Side-chain substitutions in a minibinder against a DUF1579 domain-containing protein

A surface of β-strands and loops poses a mixed chemical problem: a binder must cover nonpolar groups while compensating any polar groups that it takes away from water. Such a site, on a DUF1579 domain-containing protein from Gammaproteobacteria, was the target of a 94-residue helical minibinder.

Target sequence: MRKLHIAALSTAALLLSATAFAGDGFSPDEAFQTMLKLEGKWAGEAQVVPVGQSRDDAAVSATSVSFKNIGNSSVMQTFAAGTPAEMVSMYHQNGKEELIHTHYCAIGNQPSMTFRDSGEEGVIDFRFTKGTNMDVASSPHAHHSFMRMIDENTYETRTENWGGGKVTSVRYTTMKRVAE

Starting binder sequence: MSEKDKKLAEVLDRVEEALKKSGDAGEMNKKAFRSVISRLRKMIAEGKSQFEKFPAMFELFQLLANTTTGVIKYPGLTPELARELATQVKALLQ

The predicted pose of the binder on its target:
């Protein structure tokens, strides 16, 4: 049972219509509509935390990304544009029931992930499904990742980096929208 | 020590030398450079596998690549040098 604000609106909750009790996890379409709103430039801080180490001990570095709405049908996220570490993530729907994230990594592989409703408000959770130019049992790659929408101008991320078939580090970011 | 470890150690030496000329600009990122260099040197000395070093090597790669934008200006770690060193680390990640 995801929540219990329910009874309150009672019959109107039966009226239902969802409006009064929306607030748990996103549907795939709600997640995509949220991602469309990310358009623009973002800057923030990243920490990479090897398994077995404390996040509090991890060094902090600057990071930036941009998002672009591609015809209201997909979202392009660009990392480190113009540098040797330039990478792109593409997000698109397959109907309204599935949201797909494919990452095009600077190391030359393409892990792909599918949205999962985490049950948590504001979370867009991507679970690894497959990849090209990699073997999931051995190759280093980005695996599961998620975003937490804090507000219109702030989000956080957590991405598992895998190698040898298991998580080896986790990358955390806190990102703020850059005013133009 | 492996050939990849020798090449990585040479990159670490060059990054450290380049950063010696920097003042206080970019101190957060300089701390990140020092941290990743220290970790990688320890892993090399301990004979860690490529998989064990990969997260730190990728972190170094991203730090060097970010320097190529010129947003943080290090006197000794110029965008040109940072691009050269990032390219070398990328080759070692292959």
């Amino acid at each position: 049972m995801r929540k219990l604000h329910i009874a309150a609106l009672s019959t109107a909750a039966l009226l239902l219509s969802a409006t009064a009790f929306a607030g748990d996890g996103f549907s795939p379409d709600e997640a995509f509509q949220t991602m469309l709103k990310l358009e623009g430039k973002w800057a923030g801080e990243a920490q990479v935390v090897p398994v077995g180490q404390s996040r509090d001990d991890a060094a902090v570095s600057a990071t930036s990304v941009s998002f672009k709405n591609i015809g209201n049908s997909s979202v392009m996220q660009t990392f480190a544009a113009g540098t040797p570490a330039e990478m792109v993530s593409m997000y698109h729907q397959n109907g309204k029931e599935e949201l797909i994230h494919t990452h095009y990594c600077a190391i030359g592989n393409q892990p792909s992930m599918t949205f999962r409703d985490s049950g948590e408000e504001g979370v867009i959770d991507f679970r690894f499904t497959k990849g090209t130019n990699m073997d999931v049992a051995s190759s280093p790659h980005a695996h599961h990742s998620f975003m937490r929408m804090i507000d219109e101008n702030t989000y956080e991320t957590r991405t598992e980096n895998w190698g040898g078939g298991k998580v080896t580090s986790v990358r955390y970011t806190t990102m703020k929208r850059v005013a133009e | 020590m492996s050939e990849k470890d020798k090449k990585l150690a040479e990159v670490l030496d060059r990054v450290e030398e380049a950063l010696k000329k920097s003042g206080d600009a970019g101190e957060m990122n300089k701390k990140a450079f020092r941290s990743v260099i220290s970790r990688l040197r320890k892993m090399i000395a301990e004979g860690k596998s490529q998989f064990e070093k990969f997260p730190a090597m990728f972190e170094l790669f991203q730090l060097l690549a970010n320097t190529t934008t010129g947003v943080i200006k290090y006197p000794g770690l110029t965008p040109e040098l940072a691009r050269e060193l990032a390219t070398q680390v990328k080759a070692l990640l292959q």

Each candidate was made by substitution in the best binder so far, called the incumbent. All structures and outcomes were computed rather than measured, with each predicted complex judged at its binding interface.

1. The model suggested that Glu59Asn + Gln62Val left affinity higher than in the starting design. In helix 3, Asn59 packed against target Val48, which the glutamate had only grazed, while Val62 gave up the glutamine's marginal contacts with target Met87 and Arg171. Binder Arg39 also gained target Pro50, and binder Phe58 gained target Cys105. Removing a charge beside a nonpolar residue may have helped, but the substitutions were not tested separately. Both were carried forward.

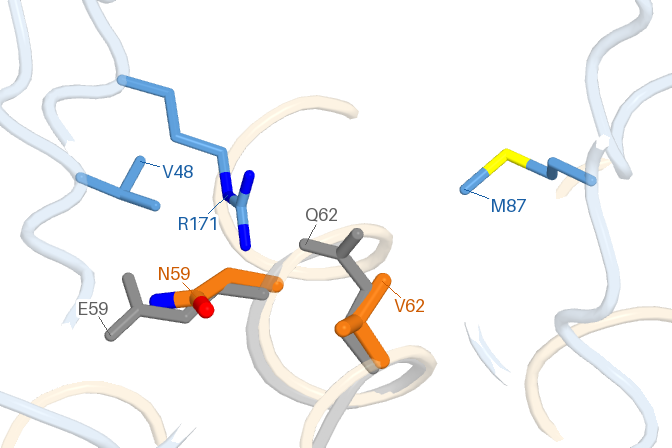
Glu59Asn + Gln62Val is shown with old side chains in gray, new ones in orange, and target Val48, Met87 and Arg171 in blue. In every panel, a dashed line is a polar contact in that particular model; the text follows the consensus of the predictions, so the two can differ.

2. Predicted binding, given Ala65Leu, dropped sharply. The alanine in helix 3 had rested against target Ala85, whereas the leucine variant could not be placed reliably. A lack of room for the larger side chain was a plausible cause, and the incumbent was retained.

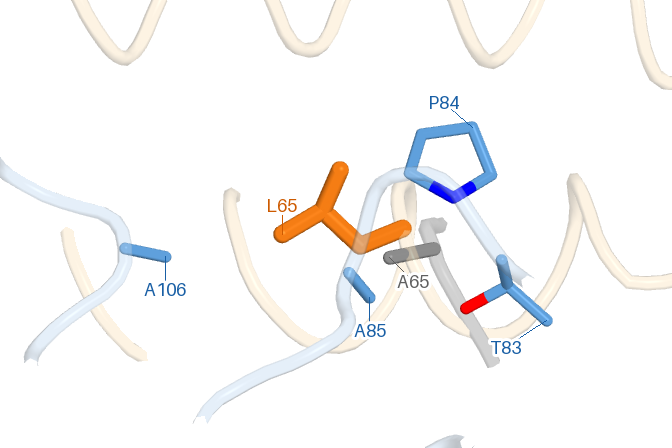
Ala65Leu is shown with target Thr83, Pro84, Ala85 and Ala106.

3. Computationally, the binder carrying Pro55Asp bound more favorably than the incumbent. The proline in helix 3 had scarcely reached target Thr168 and Ser169; the aspartate hydrogen-bonded to both and packed against the serine. A carboxylate is a good acceptor for hydroxyl groups, which probably explained the gain. This candidate became the incumbent.

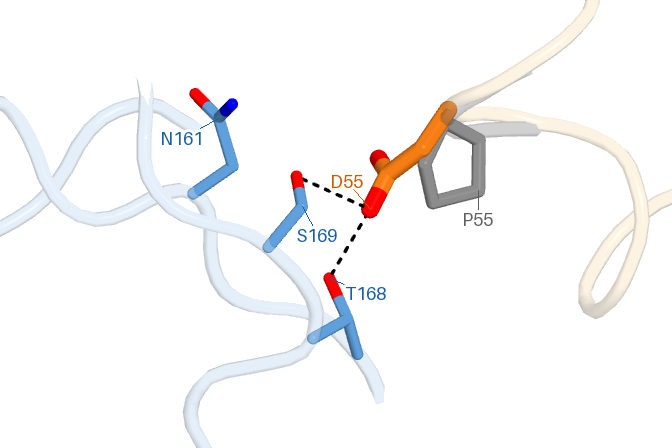
Pro55Asp is shown with target Asn161, Thr168 and Ser169.

4. When Asn29Leu + Ala65His was modeled, it appeared to impair binding severely. Asn29, in helix 2, had touched target Ser61 and hydrogen-bonded to the backbone of target Ala62, while binder Ala65 had met target Ala85. No dependable arrangement emerged for the variant. Leucine's side chain cannot hydrogen-bond and histidine is much larger than alanine, so either could have been responsible. Neither was kept.

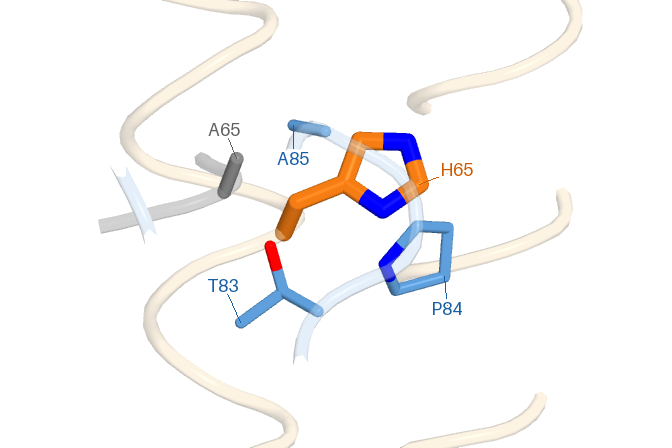
Ala65His is shown with target Thr83, Pro84 and Ala85.

5. In silico, the affinity of the Met28Val + Gln94Met variant declined relative to the incumbent. Met28, in helix 2, had lain across target Glu45, Val60, Ser61 and Ala62, of which valine reached only Val60. At the binder's C-terminus, Met94 turned a glancing contact with target Ile107 into packing. The loss may have outweighed this gain, and the pair was set aside.

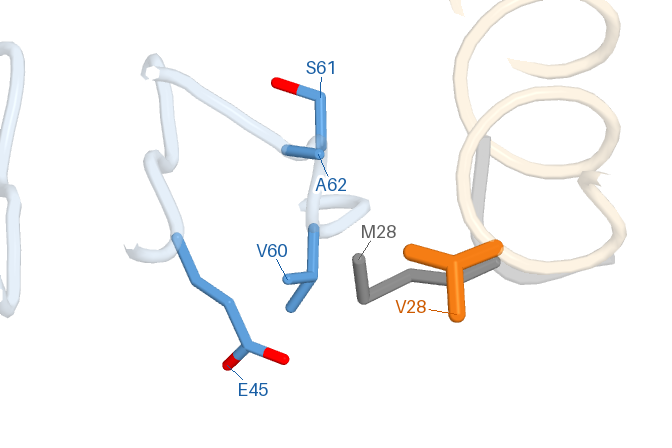
Met28Val is shown with target Glu45, Val60, Ser61 and Ala62.

6. Here Asp55Glu + Phe61Tyr was examined, and predicted binding was greatly diminished. Glu55 still touched target Ser169 but lacked the aspartate's hydrogen bonds. Tyr61, in helix 3, gained a hydrogen bond to the backbone of target Pro84 but lost target Ala106. Binder Phe58, Arg83 and Ala86 also lost contacts with target Met87, Gly82 and Pro84, respectively. The new bond apparently could not offset this disruption, and the incumbent stood.

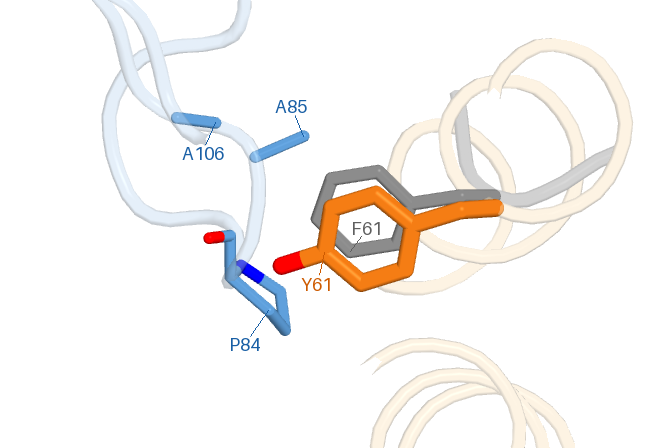
Phe61Tyr is shown with target Pro84, Ala85 and Ala106.

7. The model suggested that Leu63Arg left affinity far lower than before. The arginine, in helix 3, hydrogen-bonded to target Ser61, which leucine had only brushed. However, binder Asn29 lost its packing on that serine, and binder Asn59 lost target Val48. The long, charged side chain may have unsettled its neighbors, and it was rejected.

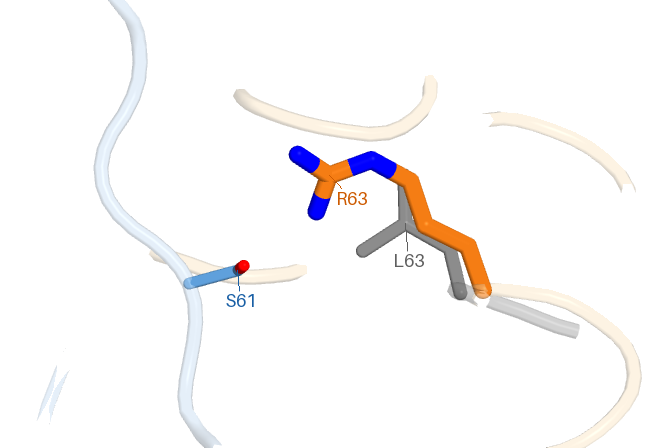
Leu63Arg is shown with target Ser61.

8. Given Phe58Thr, computed binding fell steeply. The phenyl ring in helix 3 had packed against target Met87, Cys105 and Ile107, whereas threonine made no persistent contact. A small polar residue presumably could not cover this hydrophobic patch, and Phe58 stayed.

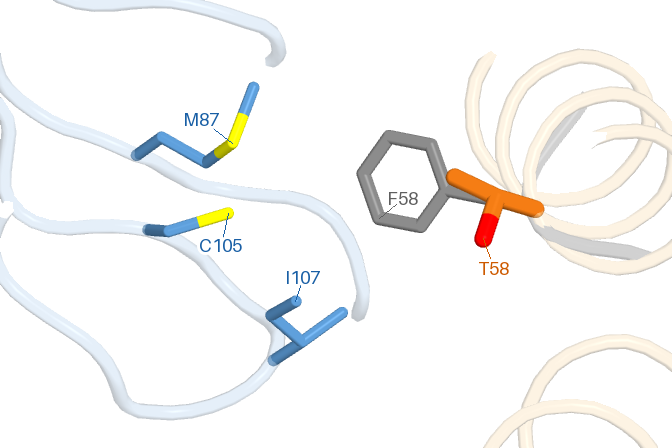
Phe58Thr is shown with target Met87, Cys105 and Ile107.

9. Computationally, the binder carrying Met28Val + Phe61Val bound less favorably than the incumbent. Val28 again reached only target Val60, and Val61 merely skimmed target Ala85, where the ring had covered Pro84, Ala85 and Ala106. Binder Phe58 gained target Ala106, binder Val62 gained target Phe79, and binder Ala65 shifted from target Ala85 to Thr83. These adjustments seemed insufficient to replace the larger side chains, and the pair was dropped.

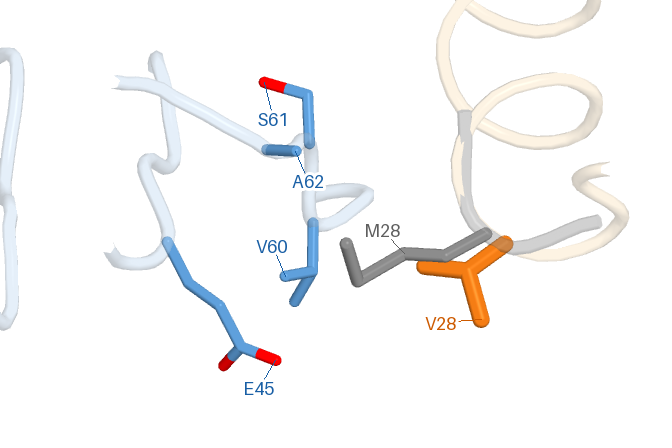
Met28Val is shown with target Glu45, Val60, Ser61 and Ala62.

10. Arg39Phe + Thr68His, as modeled, appeared to leave binding essentially unaffected. Phe39, in helix 2, lay against target Pro50 as arginine had, and His68, in helix 3, made firmer contact with target Thr83. Binder Asn66 and Val71 gained contacts with target Ala62, and binder Thr69 with target Ala80, while binder Ala65 lost target Ala85. The added contacts brought no evident advantage, and neither substitution was adopted.

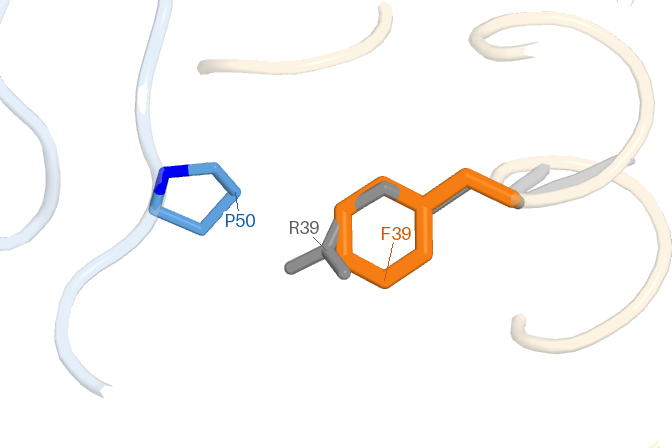
Arg39Phe is shown with target Pro50.

11. In silico, the affinity of the Phe51Arg variant was on par with the incumbent. The ring in helix 3 had covered target Pro140, Gly163 and Gly164; arginine only grazed target Ser138 and Gly164. New contacts from binder Val62, Asn66 and Lys90 to target Phe79, Ala62 and Pro84, respectively, may have compensated. Phe51 was retained.

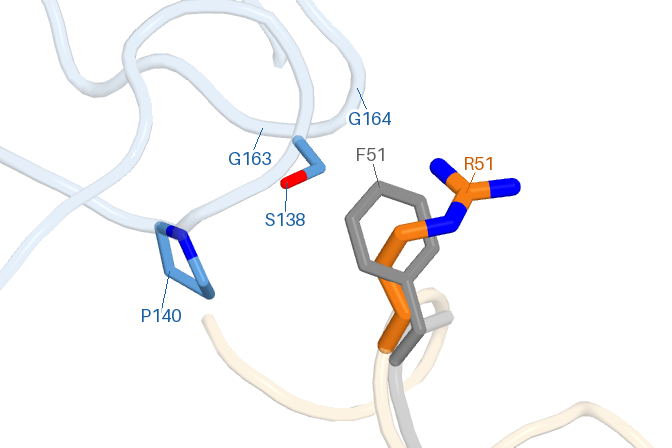
Phe51Arg is shown with target Ser138, Pro140, Gly163 and Gly164.

12. Ala65Met + Gln94Phe was examined next, and modeled binding was much diminished. Met65 spread over target Thr83, Pro84 and Ala85, and the terminal Phe94 packed against target Ile107. Binder Asn66 gained a hydrogen bond to the backbone of target Ala62, but binder Ala86 lost target Pro84. Crowding at binder position 65 would fit the earlier leucine result, although Phe94 could not be excluded as a cause. Both were discarded.

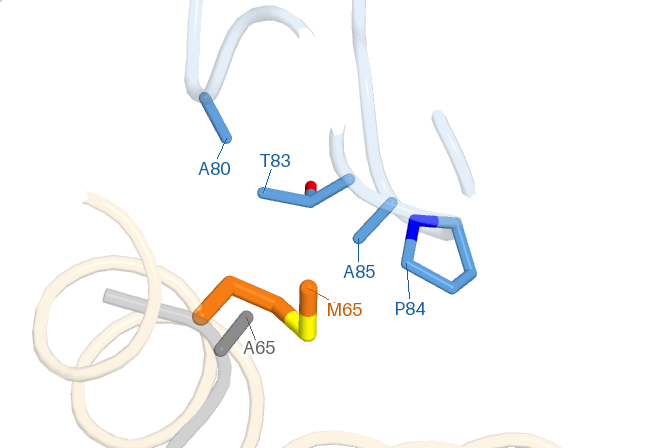
Ala65Met is shown with target Ala80, Thr83, Pro84 and Ala85.

13. The model suggested that Ala56Pro left affinity about where it was. Neither residue at this helix 3 position engaged the target consistently. Proline can distort a helix, but no cost was apparent at the interface, and the incumbent was unchanged.

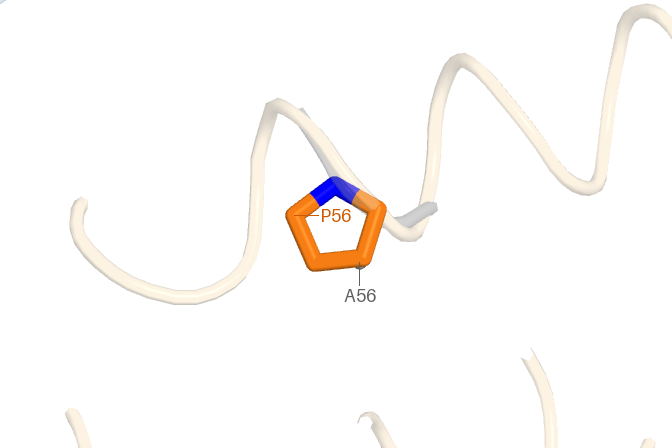
Ala56Pro is shown, with no target residue near enough to draw.

14. Predicted binding, given Lys31Arg, stayed roughly level. Both side chains, in helix 2, made only faint contact with target Ala59. Exchanging one positive residue for another at the periphery probably altered little, and Lys31 remained.

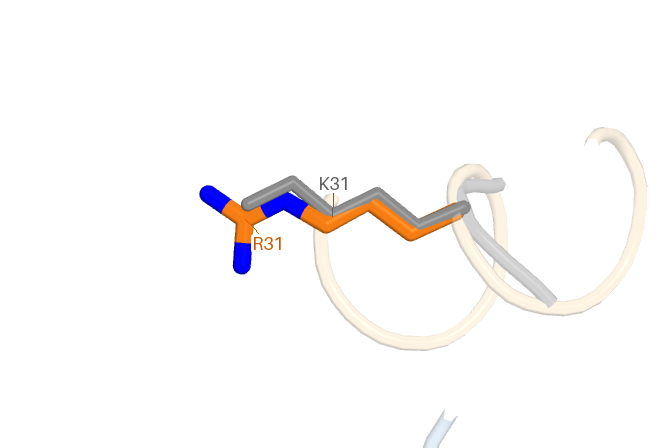
Lys31Arg is shown, with no target residue near enough to draw.

15. Computationally, the binder carrying Asp55Glu alone bound less favorably than the incumbent. Glutamate kept the packing against target Ser169 but lost the hydrogen bonds to target Thr168 and Ser169. Since charge was conserved, the extra methylene probably misplaced the carboxylate. The decline was milder than in candidate 6, suggesting that Phe61Tyr had added to that loss. Asp55 was kept.

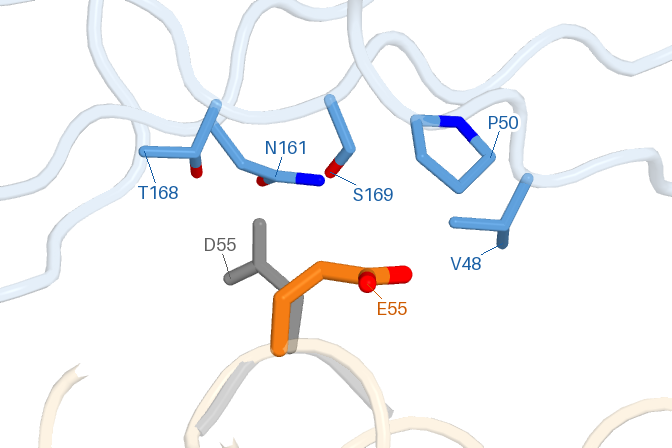
Asp55Glu is shown with target Val48, Pro50, Asn161, Thr168 and Ser169.

16. When Phe54Arg was modeled, it appeared to impair binding greatly. Both residues, in helix 3, packed against target Ile107 and Pro140, so the contacts alone did not explain the result. The cost of desolvating a charge against nonpolar side chains was one possibility. The substitution was rejected.

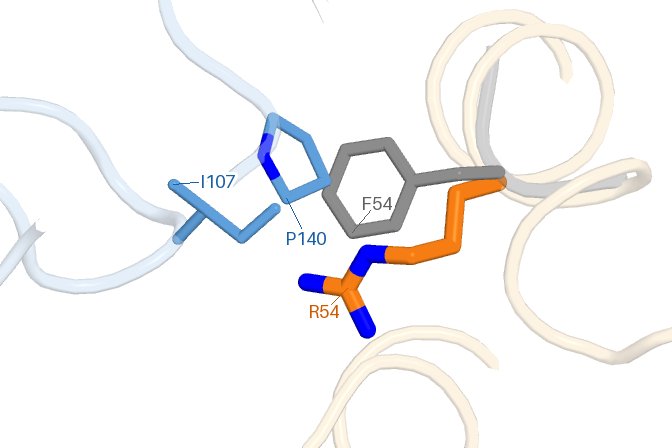
Phe54Arg is shown with target Ile107 and Pro140.

17. In silico, the affinity of the Thr69Asp variant improved over the incumbent. Near the end of helix 3, aspartate packed against target Thr83, which threonine had hardly reached. Binder Thr68 also met that residue, and binder Val62 and Asn66 settled against target Phe79, although binder Asn29 lost target Ser61. No new hydrogen bond appeared, so closer seating of the helix may have been responsible. This candidate became the incumbent.

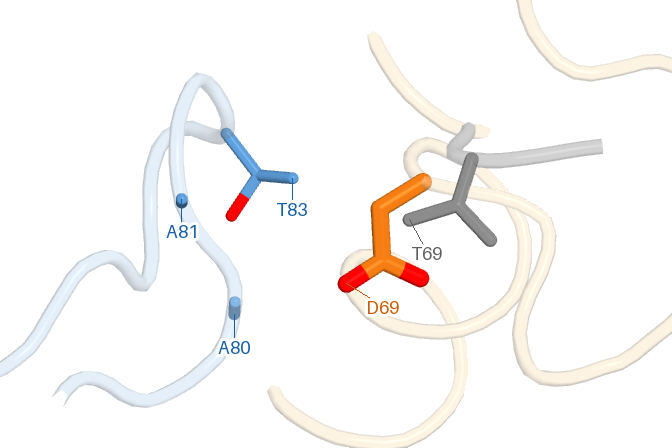
Thr69Asp is shown with target Ala80, Ala81 and Thr83.

18. Here Ala65Arg was examined, and predicted binding was sharply diminished. Alanine had rested on target Thr83 and Ala85; arginine reached target Phe79, Ala80, Ala85 and Met87, bringing its charge near target Arg171. Binder Asn66 and Asp69 gained target Thr63 and Ala80, but binder Phe58, Phe61 and Val62 lost target Met87, Pro84 and Phe79, respectively. Crowding and repulsion probably both contributed, and Ala65 was retained.

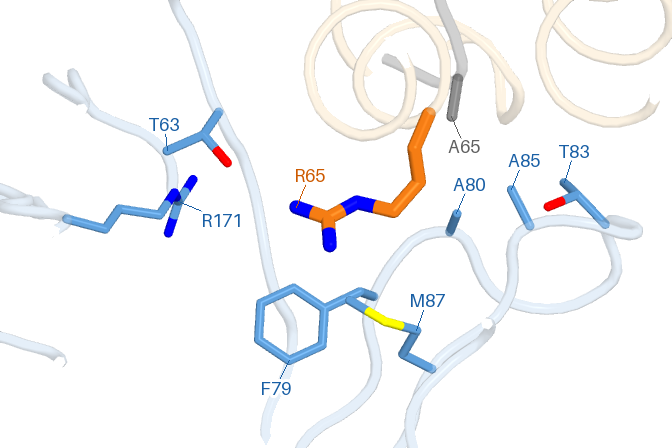
Ala65Arg is shown with target residues including Phe79, Ala80, Ala85, Met87 and Arg171.

The best design overall was candidate 17, which carried Pro55Asp + Glu59Asn + Gln62Val + Thr69Asp. It was predicted to bind far better than the starting design, with a confidently modeled interface.

Final binder sequence: MSEKDKKLAEVLDRVEEALKKSGDAGEMNKKAFRSVISRLRKMIAEGKSQFEKFDAMFNLFVLLANTTDGVIKYPGLTPELARELATQVKALLQ

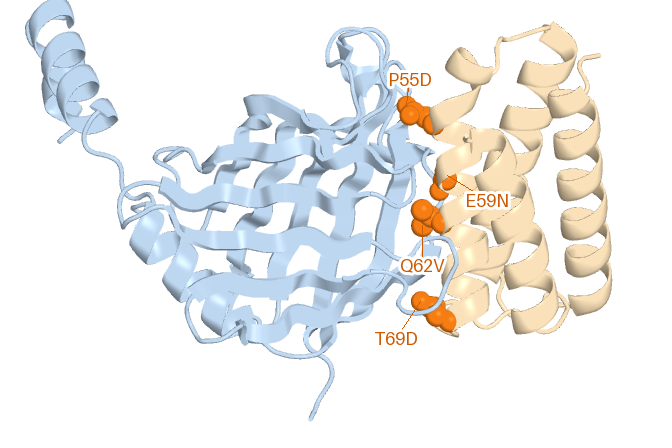
The final complex is shown with the target in pale blue, the binder in pale orange, and side chains that differ from the start as orange spheres.

For this target, the predictions favored an interface carried mainly by helix 3. Its nonpolar center placed binder Phe54 on target Ile107 and Pro140, binder Phe58 on target Met87, Cys105 and Ile107, and binder Phe61 on target Pro84, Ala85 and Ala106. Around these, they favored a short carboxylate at binder position 55 for target Thr168 and Ser169, aspartate at 69 beside target Thr83, the binder pair Asn59 and Val62, and a side chain as small as alanine at 65. The long Met28 of helix 2 also appeared useful, although it and Phe61 were only changed alongside other substitutions. Binder positions 31, 39, 51, 56 and 68 tolerated the replacements tried. The predictions disfavored bulk at binder position 65, arginine at 54 or 63, a small polar residue at 58 and a longer acid at 55; new contacts were no guarantee of improvement when established packing was lost.